The site on S-adenosylmethionine tRNA ribosyltransferase from Burkholderiales posed a problem of mixed chemistry. Arginines and aspartates lay among a tryptophan, a methionine and a proline, so a binder had to cover nonpolar surface while accommodating charged groups that are costly to remove from water.

Target sequence: MTATDSEIEHCIVELLTRRAAASSICPSDAARALGGDGDAWRDLMPAVRKTAARMARQGYIVITQGEATLDPDDIDHGPIRLRRGARFADIPLRRAKTRAPG

Starting design, a helical minibinder of 89 residues: SDMRELERRADEALRAIRRAKRGEASRSEVMRELREVKRAARKMAGEDNRDLREILRLLRRARRERRSLDKAEDIVEDLKAVVDWMEIQ

Predicted complex (target, then binder):
Amino acid sequence: MTATDSEIEHCIVELLTRRAAASSICPSDAARALGGDGDAWRDLMPAVRKTAARMARQGYIVITQGEATLDPDDIDHGPIRLRRGARFADIPLRRAKTRAPG
Amino acid sequence: SDMRELERRADEALRAIRRAKRGEASRSEVMRELREVKRAARKMAGEDNRDLREILRLLRRARRERRSLDKAEDIVEDLKAVVDWMEIQ
């Protein structure tokens, strides 16, 4: 199973939008939504974490571990959760939906 | 495998909490599902693993916070994040 960076970003945005603004998600929530039933979500996890790091560098989300906010370049030391960042509303939704002529 | 069983049990506990928040499950059902997560984690306890110790710590916290289903949900989400991390190592 594969998913593009844009598909993963759209999924993360959708999941966080459907929850309360103060809520968080696990990366596996996005992986399972994209991968469906079974074990496919595991194969998507590296890509989901990579997209999450990029989104965090852009200020779109915040990556946390417990009560700490993690540096997006240093997230591979344990479990993480994703929450809305200061620029969450700035995420360009058209990229997530555009296939052609985009 | 024991890892996949732990993952399934964590998911079941989270679902039970969410159902309880909607009035569709009892607190007893939530406590039962948390006990199943503990049982699954302890089957793996022969491994010296900081992540397993964290899971057990989170389970103790979740039992203490059961009067607030929102807090219990947040704690079990942290637990799920630990399980997910273990699965991708």

All structures and binding effects were computed rather than measured, and may be mistaken. Each mutant was made from the baseline, the best design up to that point, and compared with it.

## Mutant 1: E77D and D78L

With E77D and D78L in helix 4, the binder was predicted to bind far worse. Its E77 had formed a salt bridge with target R19, and its D78 another with target R81. One edit shortened an acidic side chain and the other removed a charge, which may have weakened both pairings. The mutant could not be placed reliably on the target, so its contacts were unknown, and it was discarded.

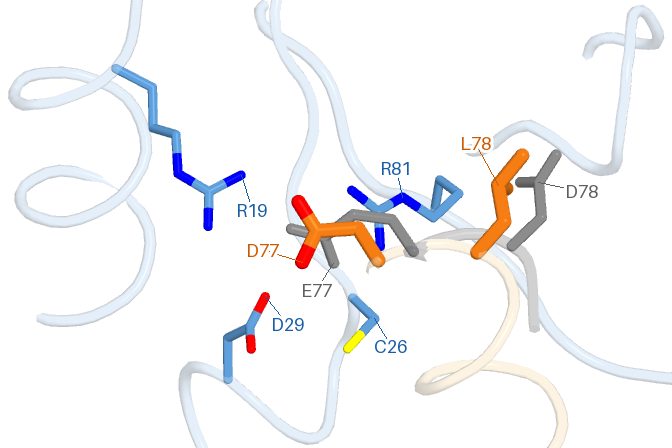
Binder edits E77D and D78L near target R19, D29 and R81, with old side chains in gray, new ones in orange and target residues in blue. Each close-up shows one of several predicted models, with close polar atoms joined by dashes; the discussion ignores those that don't recur across predictions.

## Mutant 2: R4N and E7Q

R4N and E7Q, in helix 1, left computed binding essentially unchanged. Salt bridges from binder R4 to target D39 and from binder E7 to target R32 disappeared. Instead, the new N4 hydrogen-bonded to target R42 and the new Q7 rested against target W41. Either the exchange was even or these positions contributed little. The starting design remained the baseline.

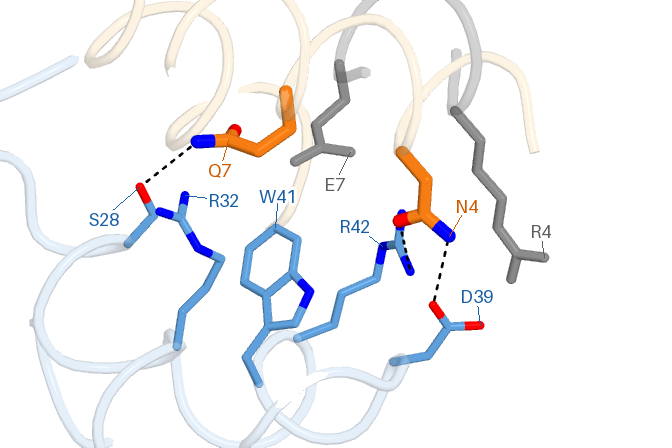
Binder edits R4N and E7Q beside target R32, D39, W41 and R42.

## Mutant 3: E77I, V82A and D84E

The helix 4 edits E77I, V82A and D84E gave a predicted loss. Isoleucine at 77 lay against target R81 but gave up the salt bridge to target R19, and alanine at 82 scarcely reached target P79, which valine had covered. Glutamate at 84 kept the hydrogen bond to target S28 but lost contact with target W41 and R32. Any of these changes could have been responsible, and none was kept.

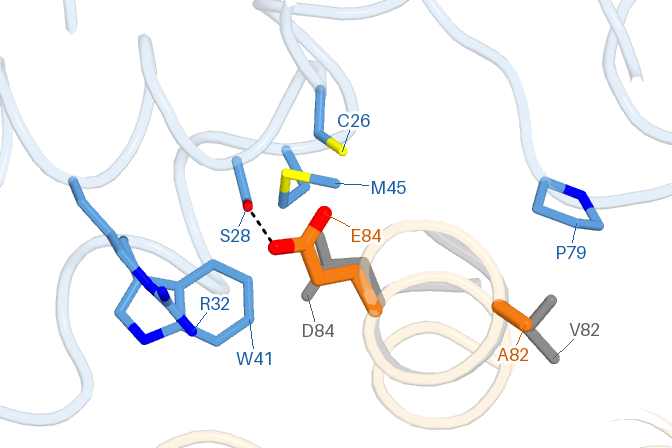
Binder edits D84E and V82A with target S28, R32, W41 and P79.

## Mutant 4: D78S and W85H

When D78S and W85H were made in helix 4, computed binding went down sharply. Binder W85 had spread across target R49 and the target loop from D76 to P79, whereas the smaller histidine reached only G78 and P79. Serine at 78 reduced the salt bridge with target R81 to a hydrogen bond. Lost surface and lost charge pairing were both plausible causes, and the baseline stood.

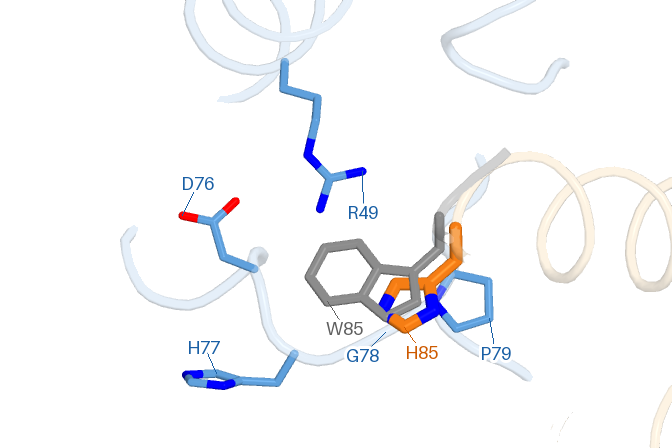
Binder edit W85H with target R49 and the target loop from D76 to P79.

## Mutant 5: E77R, K80R and D84Y

E77R, K80R and D84Y, along helix 4, were disfavored by the calculation. Binder R77 paired with target D29 but faced the positive charge of target R19, while binder R80 lost the lysine's bridge to D29 and pressed against target R32. Tyrosine at 84 touched target W41 and M45 but lacked the aspartate's bonds to target S28 and R32. Elsewhere, salt bridges shifted, and binder D74 lost its bridge to target R81. A more positive helix probably suited this arginine-rich surface poorly, and the edits were dropped.

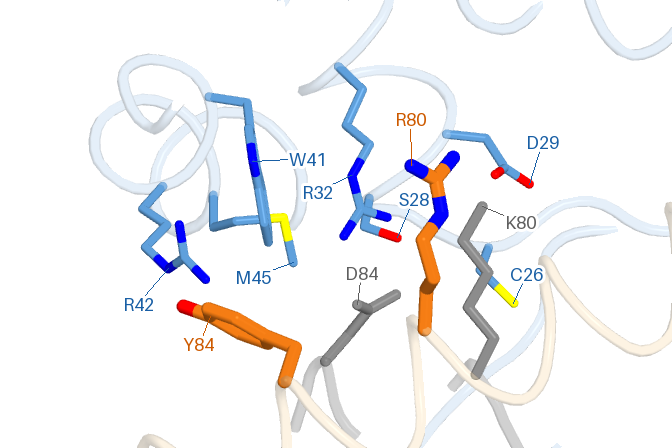
Binder edits D84Y and K80R among target S28, D29, R32, W41 and M45.

## Mutant 6: E87R and I88P

For E87R and I88P, near the end of helix 4, the predicted effect was negative. Binder E87 had touched target W41 and formed a salt bridge with target R42, where the new arginine set positive against positive. Proline at 88 lost the isoleucine's contact with target M45 and, lacking a backbone NH, may have frayed the helix. Neither edit was retained.

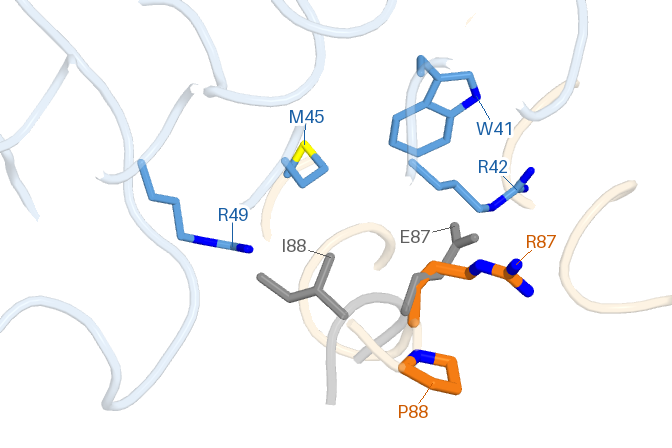
Binder edits E87R and I88P near target W41, R42 and M45.

## Mutant 7: D74A and W85T

Combining D74A and W85T in helix 4 produced a large predicted loss. Alanine removed the charge that had paired with target R81, and threonine removed the broad ring that had covered target R49 and the nearby loop. No dependable binding arrangement emerged, and the mutant was set aside. As in mutant 4, the tryptophan was implicated but had not been changed alone.

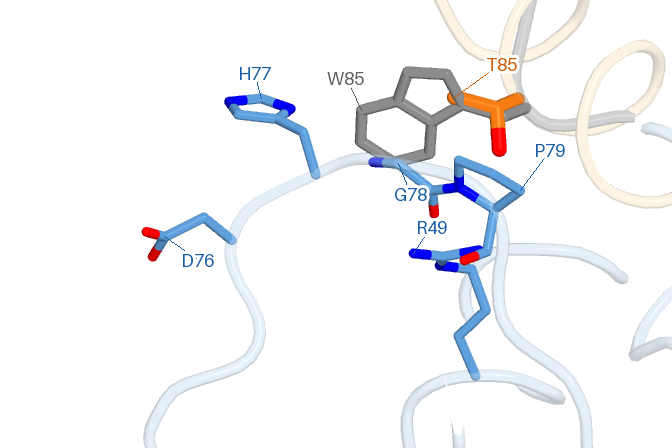
Binder edit W85T with target R49, D76, H77, G78 and P79.

## Mutant 8: D74Y and E77D

The mutant carrying D74Y and E77D in helix 4 was predicted to bind worse. Tyrosine at 74 preserved a backbone hydrogen bond to target R81 and lay along target R81 and R83, but could not form the salt bridge. Aspartate at 77 hydrogen-bonded to target S24 instead of pairing with target R19. The new contacts apparently did not repay the lost ion pairs, so the baseline was unchanged.

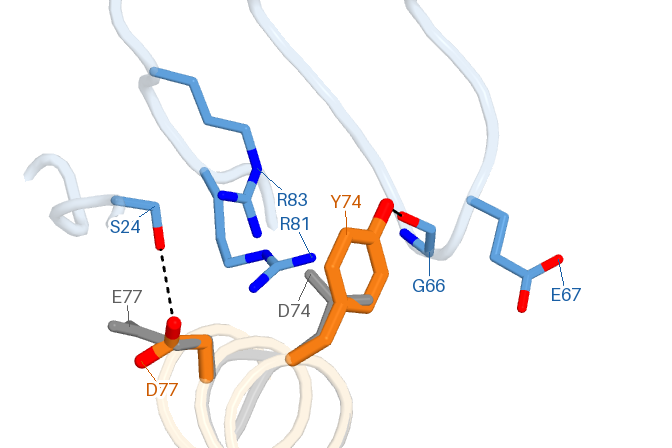
Binder edits D74Y and E77D near target S24, R81 and R83, with the old binder laid onto the new pose.

## Mutant 9: D51Y and V82T

D51Y in helix 3 and V82T in helix 4 gave a predicted gain. Binder D51 had made no lasting contact, while the tyrosine grazed target H77, G78 and P79. Threonine at 82, similar in shape to valine, touched target P79 more lightly than before. Such faint contacts did not explain the gain or show which edit supplied it. Both entered the baseline.

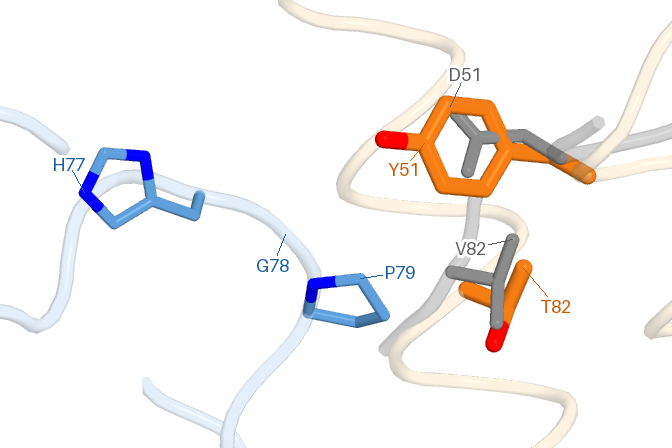
Binder edits D51Y and V82T beside target H77, G78 and P79.

## Mutant 10: K80Y, E87Q and I88V

With K80Y, E87Q and I88V in helix 4, computed binding went up. Binder K80 had paired with target D29 but sat near the positive target R32. Tyrosine kept the contact with target C26 and replaced that likely repulsion with a hydrogen bond to R32. Glutamine at 87 exchanged a salt bridge to target R42 for a hydrogen bond, and nestled against both target W41 and R42. Valine at 88 touched target W41, R42 and M45, as isoleucine had in the baseline. Neutral side chains that both pack and hydrogen-bond seemed to suit this region, although no edit was isolated. All three were carried forward.

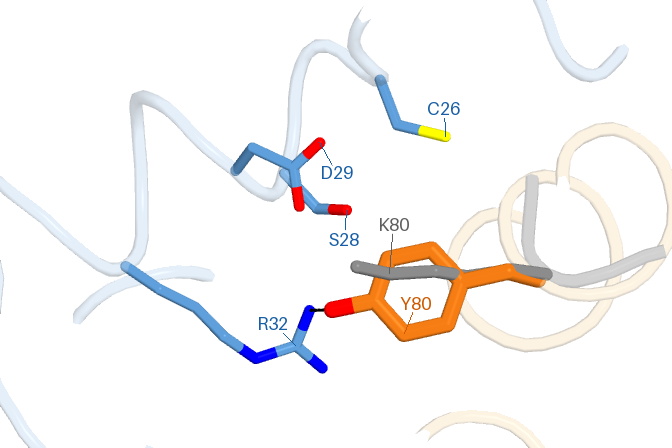
Binder edit K80Y with target C26, S28, D29 and R32.

## Mutant 11: R50K and V88M

R50K in helix 3 and V88M in helix 4 had a negative predicted effect. Lysine at 50 lost a glancing contact with target H77. Methionine at 88 still reached target R42 and M45 but no longer touched target W41, suggesting that a compact, branched side chain fitted better than a long, flexible one. Both edits were rejected.

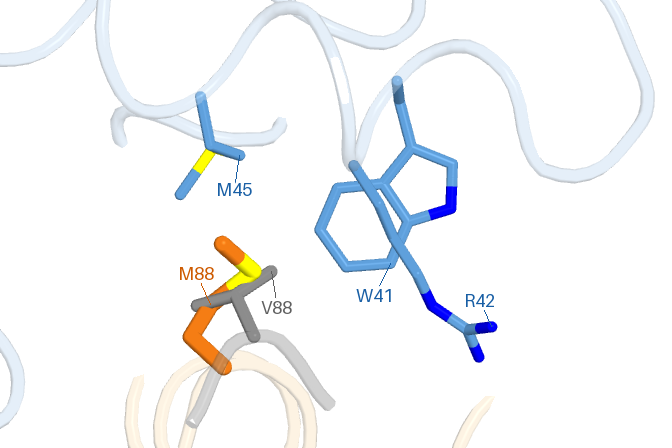
Binder edit V88M beside target W41, R42 and M45.

## Mutant 12: D70A and Q87E

D70A and Q87E, both in helix 4, were disfavored by the calculation. Binder position 70 made no persistent contact before or after. Glutamate at 87 regained the salt bridge to target R42 but lost the glutamine's close fit against it. This was the likelier cause, since a charged group pays more than an amide to shed its water. The baseline was retained.

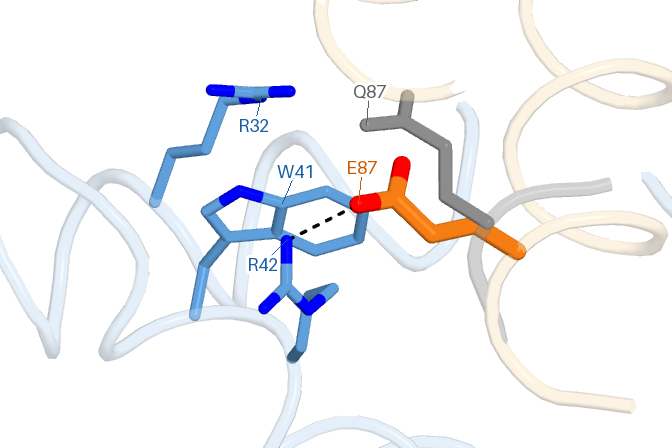
Binder edit Q87E with target R32, W41 and R42.

## Mutant 13: R67K and Q87E

Pairing the loop edit R67K with Q87E also sent computed binding down. Neither side chain at binder position 67 engaged the target, and glutamate at 87 again traded packing and a hydrogen bond for a salt bridge with target R42. The same result with a different partner edit strengthened the case for glutamine, and neither edit was kept.

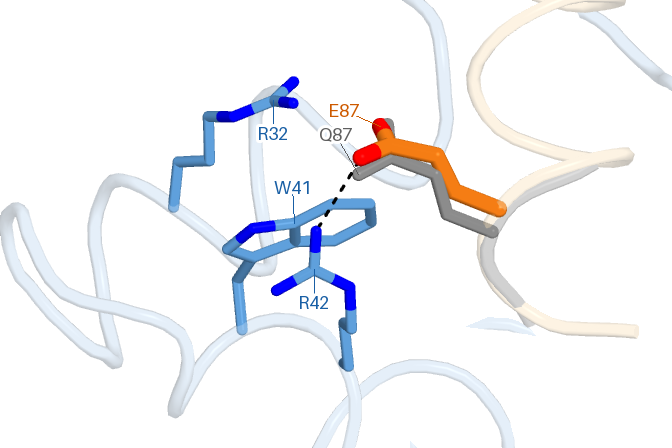
Binder edit Q87E near target R32, W41 and R42.

## Mutant 14: A72V and D84A

After A72V and D84A in helix 4, the binder was predicted to bind better. Alanine at 84 gave up a hydrogen bond to target S28 and a salt bridge to target R32, keeping only contact with target W41. A small nonpolar group may have been easier to bury there, consistent with the losses in mutants carrying the larger glutamate or tyrosine. Binder position 72 stayed out of the interface, but valine could have acted through the fold. Both edits joined the baseline.

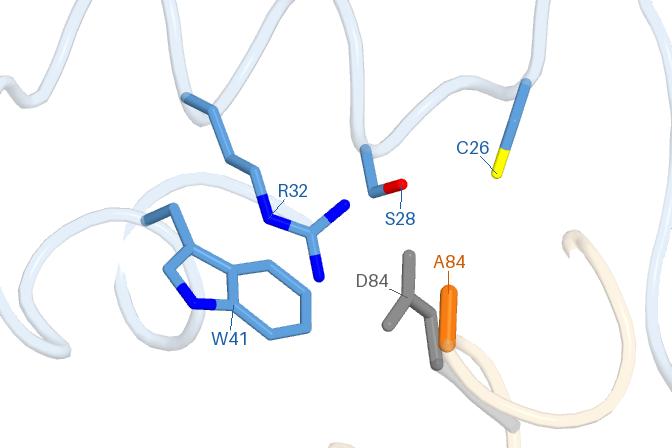
Binder edit D84A among target C26, S28, R32 and W41.

## Mutant 15: R18Q and W85S

R18Q in helix 1 and W85S in helix 4 had a strongly negative predicted effect. Glutamine removed a positive charge near target R19, which seemed unlikely to do harm. Serine, however, removed the ring that had covered target R49, D76, G78 and P79, and the mutant found no well-defined position on the target. Suspicion again fell on the loss of tryptophan, and the edits were discarded.

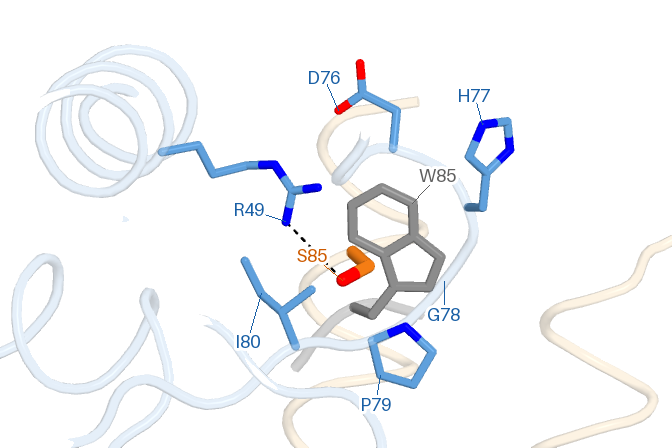
Binder edit W85S with target R49 and the target loop from D76 to I80.

## Mutant 16: Y80K and Q87E

Y80K and Q87E, which restored two starting residues in helix 4, brought a large predicted loss. Lysine formed a salt bridge with target D29, where the baseline's tyrosine now made a hydrogen bond, but lost contact with target C26. Glutamate again bridged to target R42 without lying against it. The loss exceeded those of mutants 12 and 13, suggesting that the tyrosine made its own contribution. The baseline stood.

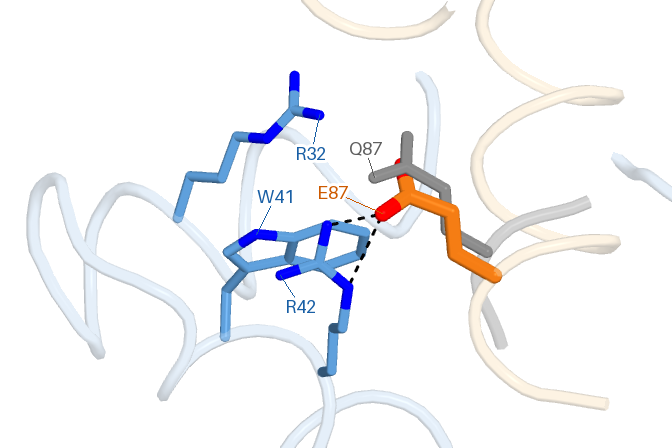
Binder edit Q87E beside target R32, W41 and R42.

## Mutant 17: Y80K and Q87W

With Y80K and Q87W in helix 4, computed binding went down steeply. Lysine again left target C26 and paired with target D29, this time also approaching the positive target R32. Tryptophan at 87 lay against target W41 and R42 and made a backbone hydrogen bond to R42. The shared Y80K edit was a likely cause, though the bulky tryptophan may have added to it. Neither edit was adopted.

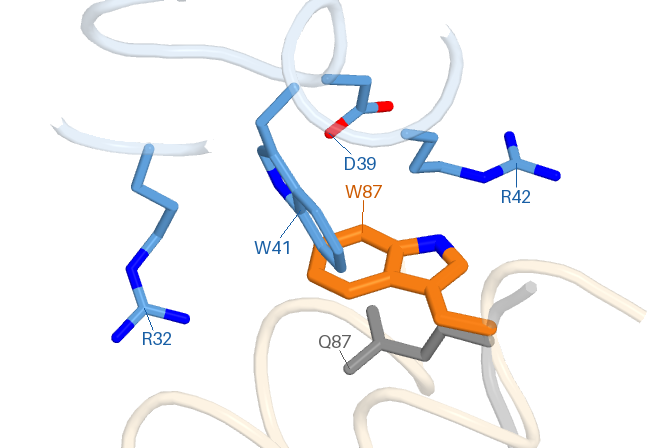
Binder edit Q87W with target R32, D39, W41 and R42.

## The resulting design

The best design was mutant 14, which carried D51Y, A72V, K80Y, V82T, D84A, E87Q and I88V. It was predicted to bind far better than the starting design, and its interface was modelled with confidence.

Final sequence: SDMRELERRADEALRAIRRAKRGEASRSEVMRELREVKRAARKMAGEDNRYLREILRLLRRARRERRSLDKVEDIVEDLYATVAWMQVQ

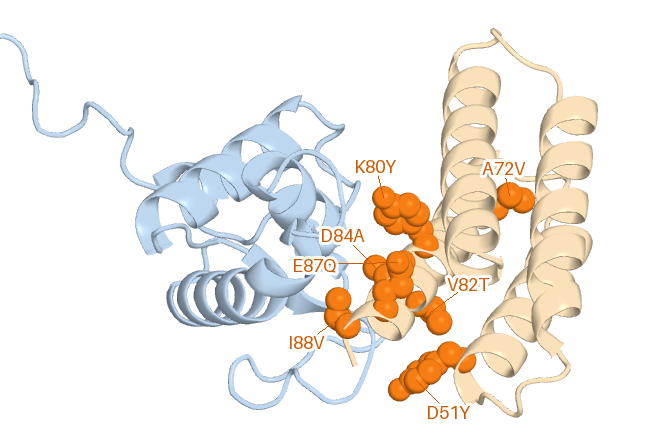
The whole final complex, with the target in pale blue, the binder in pale orange and side chains that differ from the start as orange spheres.

The predictions favored an interface carried by binder helix 4. Its apparent anchor was W85, lying across target R49 and the loop around target P79, and every mutant that replaced it with a smaller residue showed a large predicted loss. Acidic side chains were favored at binder positions 74, 77 and 78, which in the final model all paired with target R81, with D74 also reaching target R83.

Elsewhere on the helix, the predictions favored neutral side chains that fitted closely: tyrosine at 80 against target C26 and D29, threonine at 82 against target P79, alanine at 84 against target W41, glutamine at 87 against target W41 and R42, and a branched valine at 88 extending to target M45. Because edits came in groups, these preferences remained inferences. The calculation disfavored mutants that shrank binder W85, shortened or removed the acids at 74, 77 and 78, enlarged position 84, put charge back at 80 or 87, or placed proline or methionine at 88.